The target is a ferredoxin from Rhodococcus.

Target sequence: MPTITYIQPDGEPVTVESEEGMSVMETATSNSVDGIIGECGGNASCGTCHVYVDLEWLDRLDSIGGAEEEMLEFVAEARESNSRLGCQIPLVDRISGISVTVPASQI

Starting minibinder sequence: GPRDPAYIKRRLKRIDRRIRRGENRREIREEIIYAYELLASMDGEEAERAMAILMFLIRLFRLR

Predicted starting complex, target first:
Amino acid sequence: MPTITYIQPDGEPVTVESEEGMSVMETATSNSVDGIIGECGGNASCGTCHVYVDLEWLDRLDSIGGAEEEMLEFVAEARESNSRLGCQIPLVDRISGISVTVPASQI
Amino acid sequence: GPRDPAYIKRRLKRIDRRIRRGENRREIREEIIYAYELLASMDGEEAERAMAILMFLIRLFRLR
Repeated sequence: MPTITYIQPDGEPVTVESEEGMSVMETATSNSVDGIIGECGGNASCGTCHVYVDLEWLDRLDSIGGAEEEMLEFVAEARESNSRLGCQIPLVDRISGISVTVPASQI
Repeated sequence: GPRDPAYIKRRLKRIDRRIRRGENRREIREEIIYAYELLASMDGEEAERAMAILMFLIRLFRLR
């Protein structure tokens, strides 16, 4: 029901349909979207689900939690103001159509 | 002291920097082991978050 577009490092968009409440990370791995690993299962504990949230969508997301904030300091590709961990973004109807850019590497 | 959150964060950032610069691997391993043993002896949410960061740094270290 909610949809998400993953912009690959080469600019190619990959749009997939998710289910209400699945995270950006879970949706990517369930649909075999390249470049998001999520090895730790979604606890903000491994840093391998880093995404850049398109600025028009950023203000619609919940605030970054403390654990996510700390892990973002160590992600493989440079942290930017629109960086989030994909495991910390539940896809809900309010943000259906959200676009994120996948970093060049997660490790 | 070594259990102070600010001190632990500084150690993790130093480990991260040394890994990315390709510095002496034996010394980096020793710093990782020290940090691991310290964090494994601690309780609490801050220690759990620091351990998660260290586990990521260990993976980064193995791949570089």

All structures here come from modelling, and every effect on binding is computed from them, not measured.

## Step 1: Lys9 and Arg20

In binder helix 1, Lys9 forms a salt bridge with target Glu73, and Arg20 hydrogen-bonds to the backbone of target Phe74, Val75 and Ala76. Do serine in place of Lys9 and valine in place of Arg20 strengthen, weaken or preserve predicted binding?

They weaken it, by this estimate. No reliable pose emerges, and neither mutation can be blamed alone.

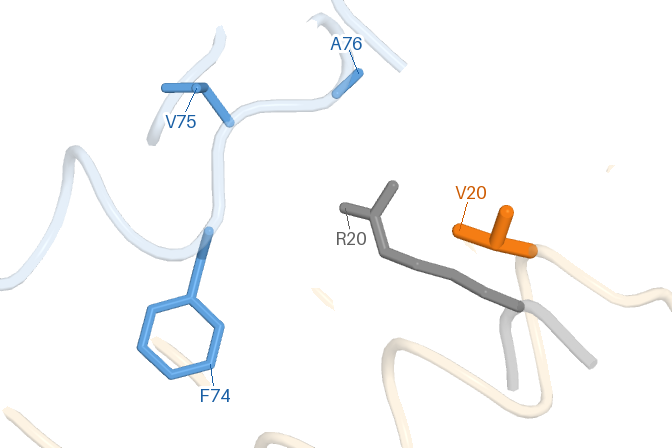
Valine in place of Arg20 near target Phe74, Val75 and Ala76, with the old side chain gray, the new orange and the target's residues blue. Only one of the repeated predictions is pictured each time, with dashes for its possible hydrogen bonds; the text goes by what most predictions agree on, which may be fewer bonds.

## Step 2: Asp16

Asp16, in binder helix 1, rests against target Phe74. Is asparagine in its place harmful or helpful to the modelled complex?

Helpful, and this becomes the running best. Asn16 keeps the contact while others shift around it. Shedding a negative charge probably suits this acidic surface.

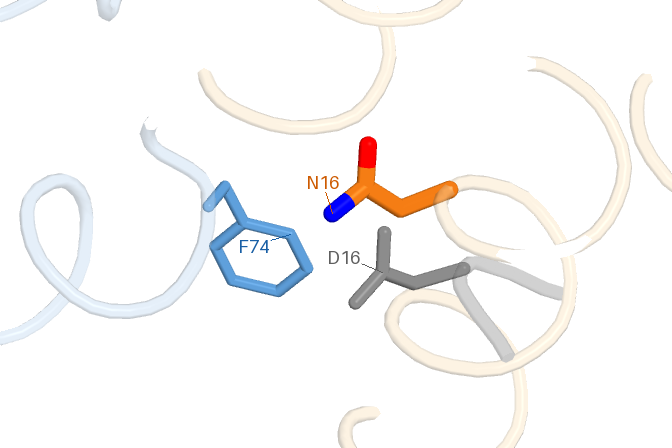
Asparagine in place of Asp16, beside target Phe74.

## Step 3: Lys13

The binder's Lys13 lies against target Glu73 and Phe74, forming a salt bridge with the glutamate. Would arginine in its place help or hurt the predicted interaction?

Hurt. Arg13 keeps the bridge but loses the packing, which may matter more than the polar contacts gained elsewhere.

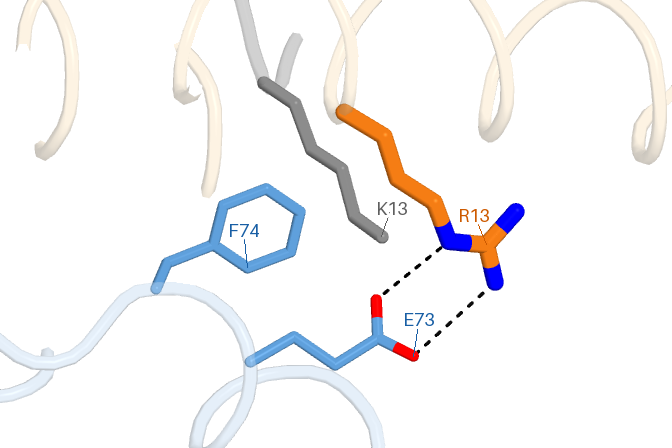
Arginine in place of Lys13, near target Glu73 and Phe74.

## Step 4: Arg20

In the running best, Arg20 hydrogen-bonds to the backbone of target Phe74 and touches Ala76. Does serine in its place strengthen or weaken the computed complex?

It weakens it, leaving the pose uncertain. Serine is probably too short to reach that backbone.

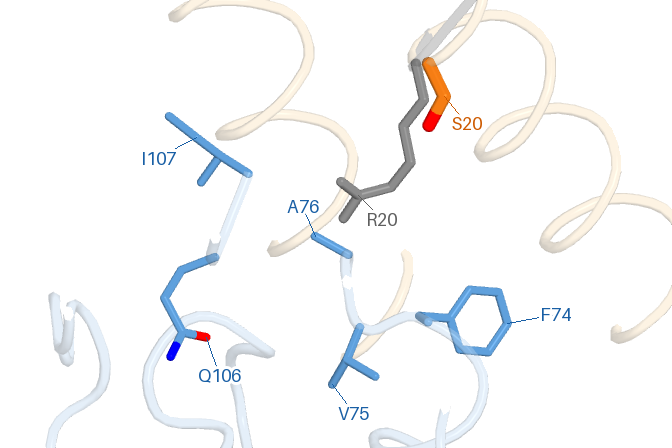
Serine in place of Arg20, overlaid on the earlier pose near target Phe74, Val75 and Ala76.

## Step 5: Arg20

What is your best estimate for tyrosine in place of the same backbone-bonding Arg20: stronger, weaker or unchanged binding?

Weaker, by this prediction, again without a dependable pose. Size alone seems no substitute for arginine's flexible, charged reach.

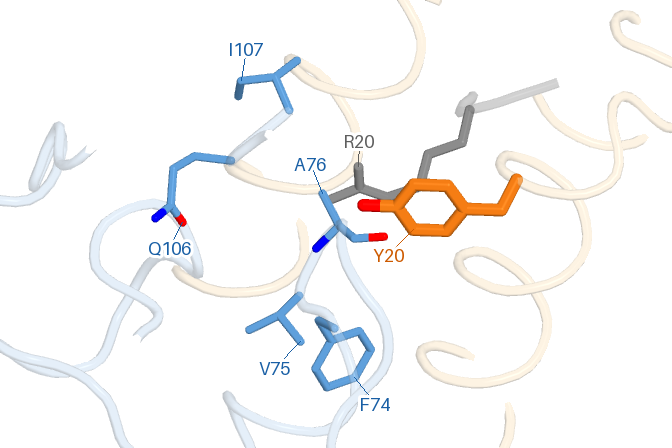
Tyrosine in place of Arg20, near target Phe74, Val75 and Ala76.

## Step 6: Arg49

Arg49, in binder helix 3, touches target Ala67 and Glu70 and forms a salt bridge with the latter. Is glutamine in its place expected to be harmful or helpful?

Harmful. Gln49 keeps the packing and hydrogen-bonds to the Ala67 backbone, while binder Lys9 picks up a bridge to Glu70. The lost positive charge is the likely cost.

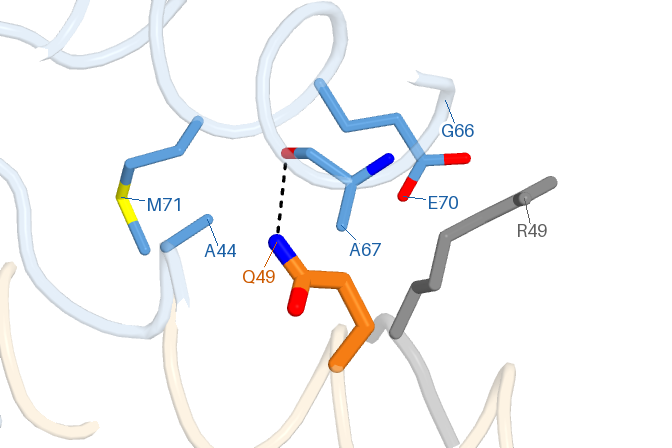
Glutamine in place of Arg49, near target Ala67 and Glu70.

## Step 7: Lys9 and Arg64

The binder's Lys9 pairs with target Glu73, and its terminal Arg64 hydrogen-bonds to the backbone of target Ile107. Would glutamate in place of both help or hurt predicted binding?

Hurt, and the model settles on no convincing pose. The acidic target may repel the new charges, though their separate effects are unknown.

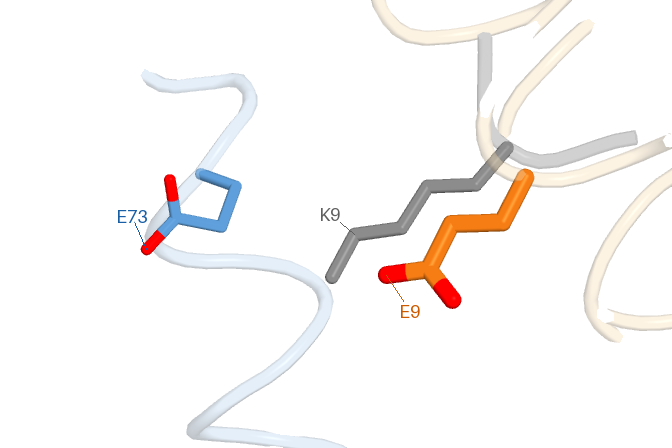
Glutamate in place of Lys9, near target Glu73.

## Step 8: Arg20

Does leucine in place of binder Arg20, which contacts target Phe74 and Ala76, strengthen or weaken the modelled complex?

It weakens it. Leu20 still touches Ala76 but cannot make the hydrogen bond, and new backbone bonds from binder Asn16 and Arg49 apparently do not compensate.

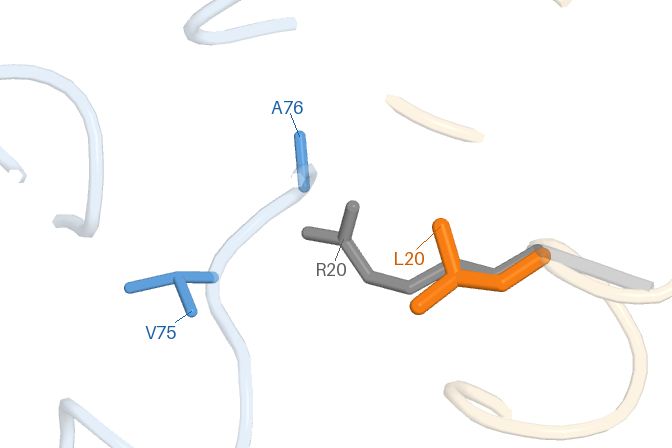
Leucine in place of Arg20 near target Val75 and Ala76, with the old binder overlaid on the new pose.

## Step 9: Lys13 and Ile53

Binder Lys13 contacts target Glu73 and Phe74, while Ile53, in helix 3, nestles against target Glu70, Met71 and Phe74. Do histidine in place of Lys13 and alanine in place of Ile53 strengthen, weaken or preserve binding?

They weaken it, by this estimate, with no trustworthy pose. Lost charge, lost hydrophobic bulk or both could be responsible.

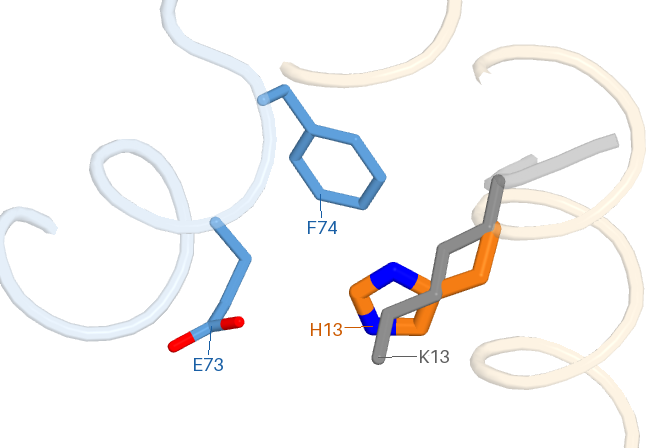
Histidine in place of Lys13, near target Glu73 and Phe74.

## Step 10: Arg49 and Ile53

These two binder residues together cover target Ala67, Glu70, Met71 and Phe74. Are isoleucine in place of Arg49 and leucine in place of Ile53 harmful or helpful to the computed complex?

Harmful. Both keep their packing, but the bridge to Glu70 passes from position 49 to binder Lys9. Lost charge would fit step 6, although leucine may contribute too.

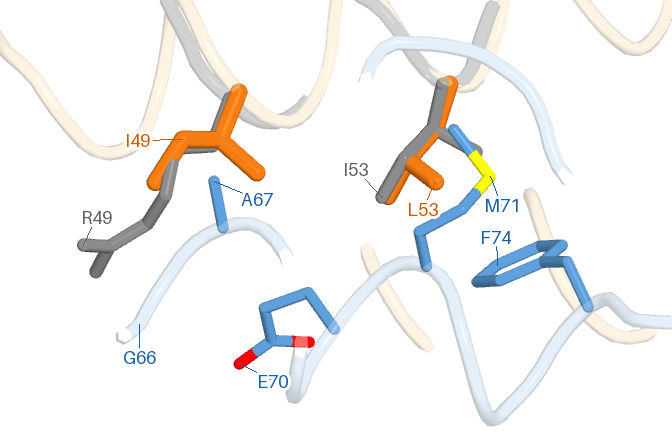
Isoleucine in place of Arg49 and leucine in place of Ile53, near target Ala67, Glu70, Met71 and Phe74.

## Step 11: Arg59

Arg59, in binder helix 3, forms a salt bridge with target Glu39. Would tryptophan in its place help or hurt the predicted interaction?

Help, by a large margin, giving a new running best. Trp59 lies against target Glu39, Thr48 and Ile107. Its broad ring probably buries enough surface to outweigh the lost bridge.

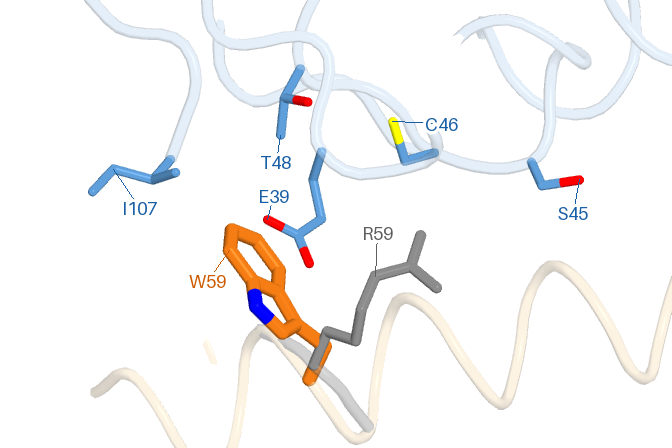
Tryptophan in place of Arg59, near target Glu39, Thr48 and Ile107.

## Step 12: Arg49

Binder Arg49 still touches target Ala67 and bridges to Glu70. Does lysine in its place strengthen or weaken the modelled complex?

Neither, so arginine stays. Lys49 keeps the packing without the bridge, suggesting that positive charge here matters more than that particular pairing.

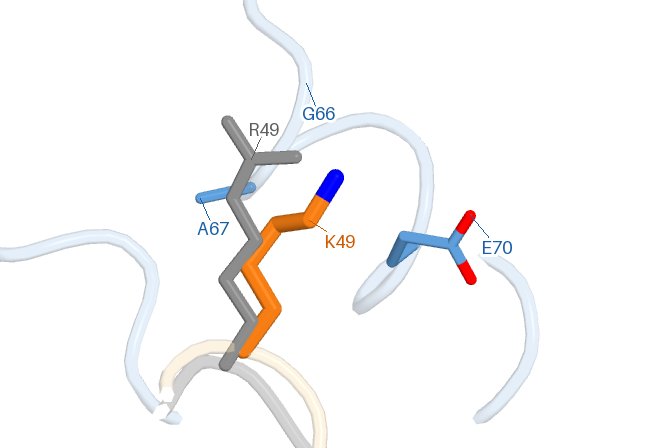
Lysine in place of Arg49, near target Gly66, Ala67 and Glu70.

## Step 13: Asp43 and Arg64

Asp43, in a binder loop, has no lasting target contact, and Arg64 now only grazes target Ile107. What would you estimate that serine in place of Asp43 and lysine in place of Arg64 do to binding?

They strengthen it, by this prediction, and both enter the running best. Ser43 stays clear of the target and Lys64 just brushes Ile107, so contacts explain neither the gain nor which mutation supplies it.

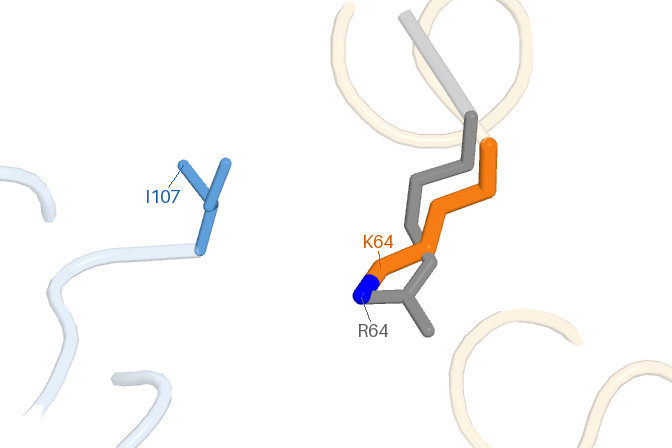
Lysine in place of Arg64, near target Ile107.

## Step 14: Arg20 and Phe56

Binder Arg20 holds the target's Phe74 backbone, and Phe56, in helix 3, covers target Cys46, Gly47 and Thr48. Are alanine in place of Arg20 and leucine in place of Phe56 predicted to be harmful or helpful?

Very harmful, and no credible pose remains. Replacing Arg20 has been costly before, so the share due to losing the aromatic ring is unclear.

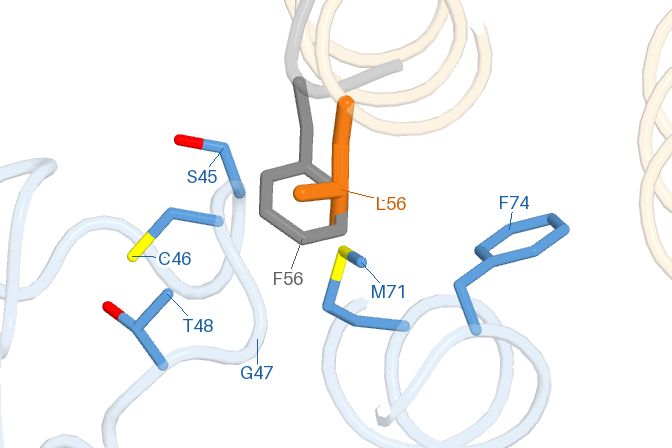
Leucine in place of Phe56, near target Cys46, Gly47 and Thr48.

## Step 15: Leu12

Leu12, in binder helix 1, presses on target Phe74. Would glutamate in its place help or hurt the computed interaction?

Hurt, badly, with no well-defined pose. It probably trades a hydrophobic contact for an unwelcome charge between an aromatic ring and nearby acidic residues.

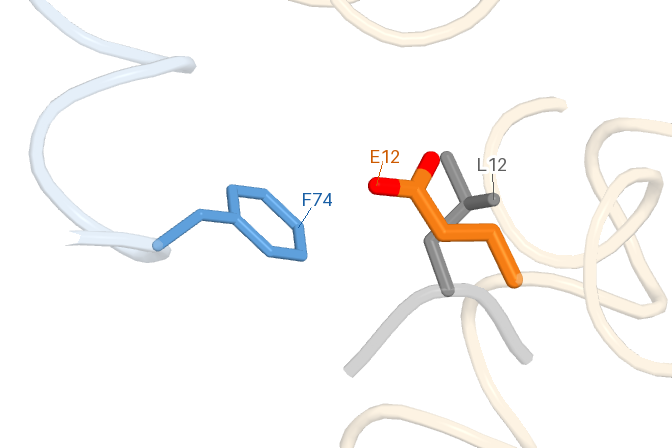
Glutamate in place of Leu12, overlaid on the earlier pose beside target Phe74.

## Step 16: Ala40

Ala40, in binder helix 2, makes no consistent contact with the target. Does lysine in its place strengthen or weaken the predicted complex?

Neither, and it is not kept. Lys40 is also out of contact, so its charge presumably has little to act on.

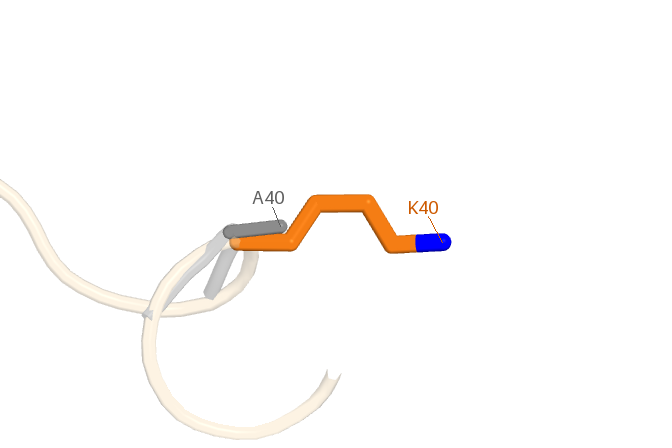
Lysine in place of Ala40, with no target residue near enough to draw.

## Step 17: Glu27 and Glu37

These two residues of binder helix 2 also lack steady target contacts. Does aspartate in place of each strengthen, weaken or preserve binding?

It preserves it, by this estimate, and the running best stands. Binder Arg49 loses a contact with target Gly66, but the aspartates stay off the interface with charge unchanged, which likely explains the tolerance.

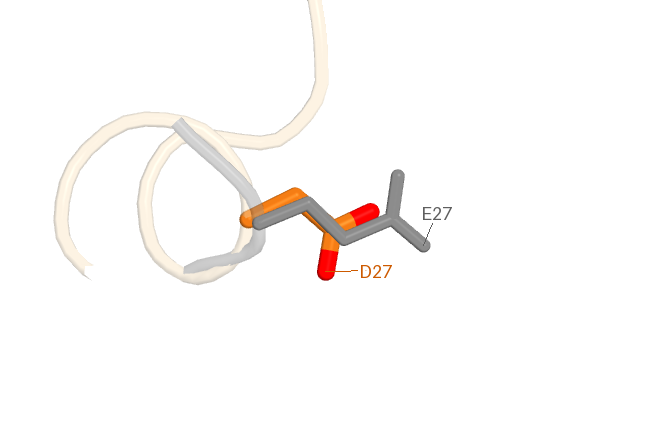
Aspartate in place of Glu27, with no target residue near enough to draw.

## What the target wants

The overall best design comes from step 13 and carries Asn16, Ser43, Trp59 and Lys64. Its interface is confidently modelled, and its predicted binding is far better than the starting design's.

Final sequence: GPRDPAYIKRRLKRINRRIRRGENRREIREEIIYAYELLASMSGEEAERAMAILMFLIWLFRLK

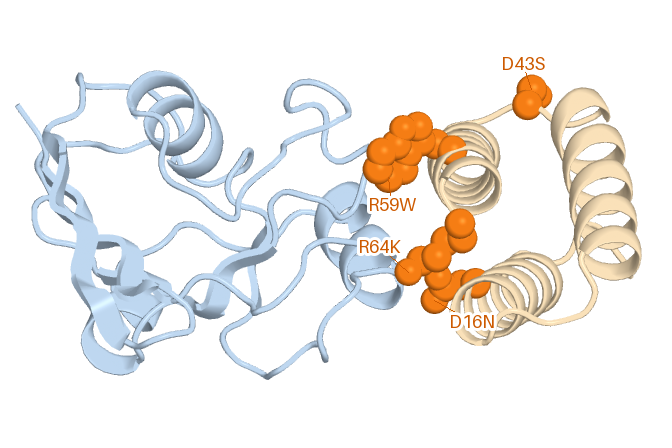
The whole final complex, with the target pale blue, the binder pale orange and side chains that differ from the start as orange spheres.

The predictions favor a snug, largely hydrophobic surround for target Phe74, supplied by binder Leu12, Ile53 and Leu57 together with neutral Asn16 and the stem of Lys13. Along helix 3, they favor a broad aromatic at 59, against target Glu39, Thr48 and Ile107. Binder Phe56 covers target Cys46 to Thr48 and Leu63 meets Ile107, though neither is tested alone.

They also favor well-placed positive charges on the binder: lysine at 13 for target Glu73, arginine or lysine at 49 near target Glu70, and arginine at 20 for the target's Phe74 backbone. Avoid acidic side chains beside Phe74, a neutral residue at 49 and replacing Arg20. The changes tried in helix 2 make little predicted difference.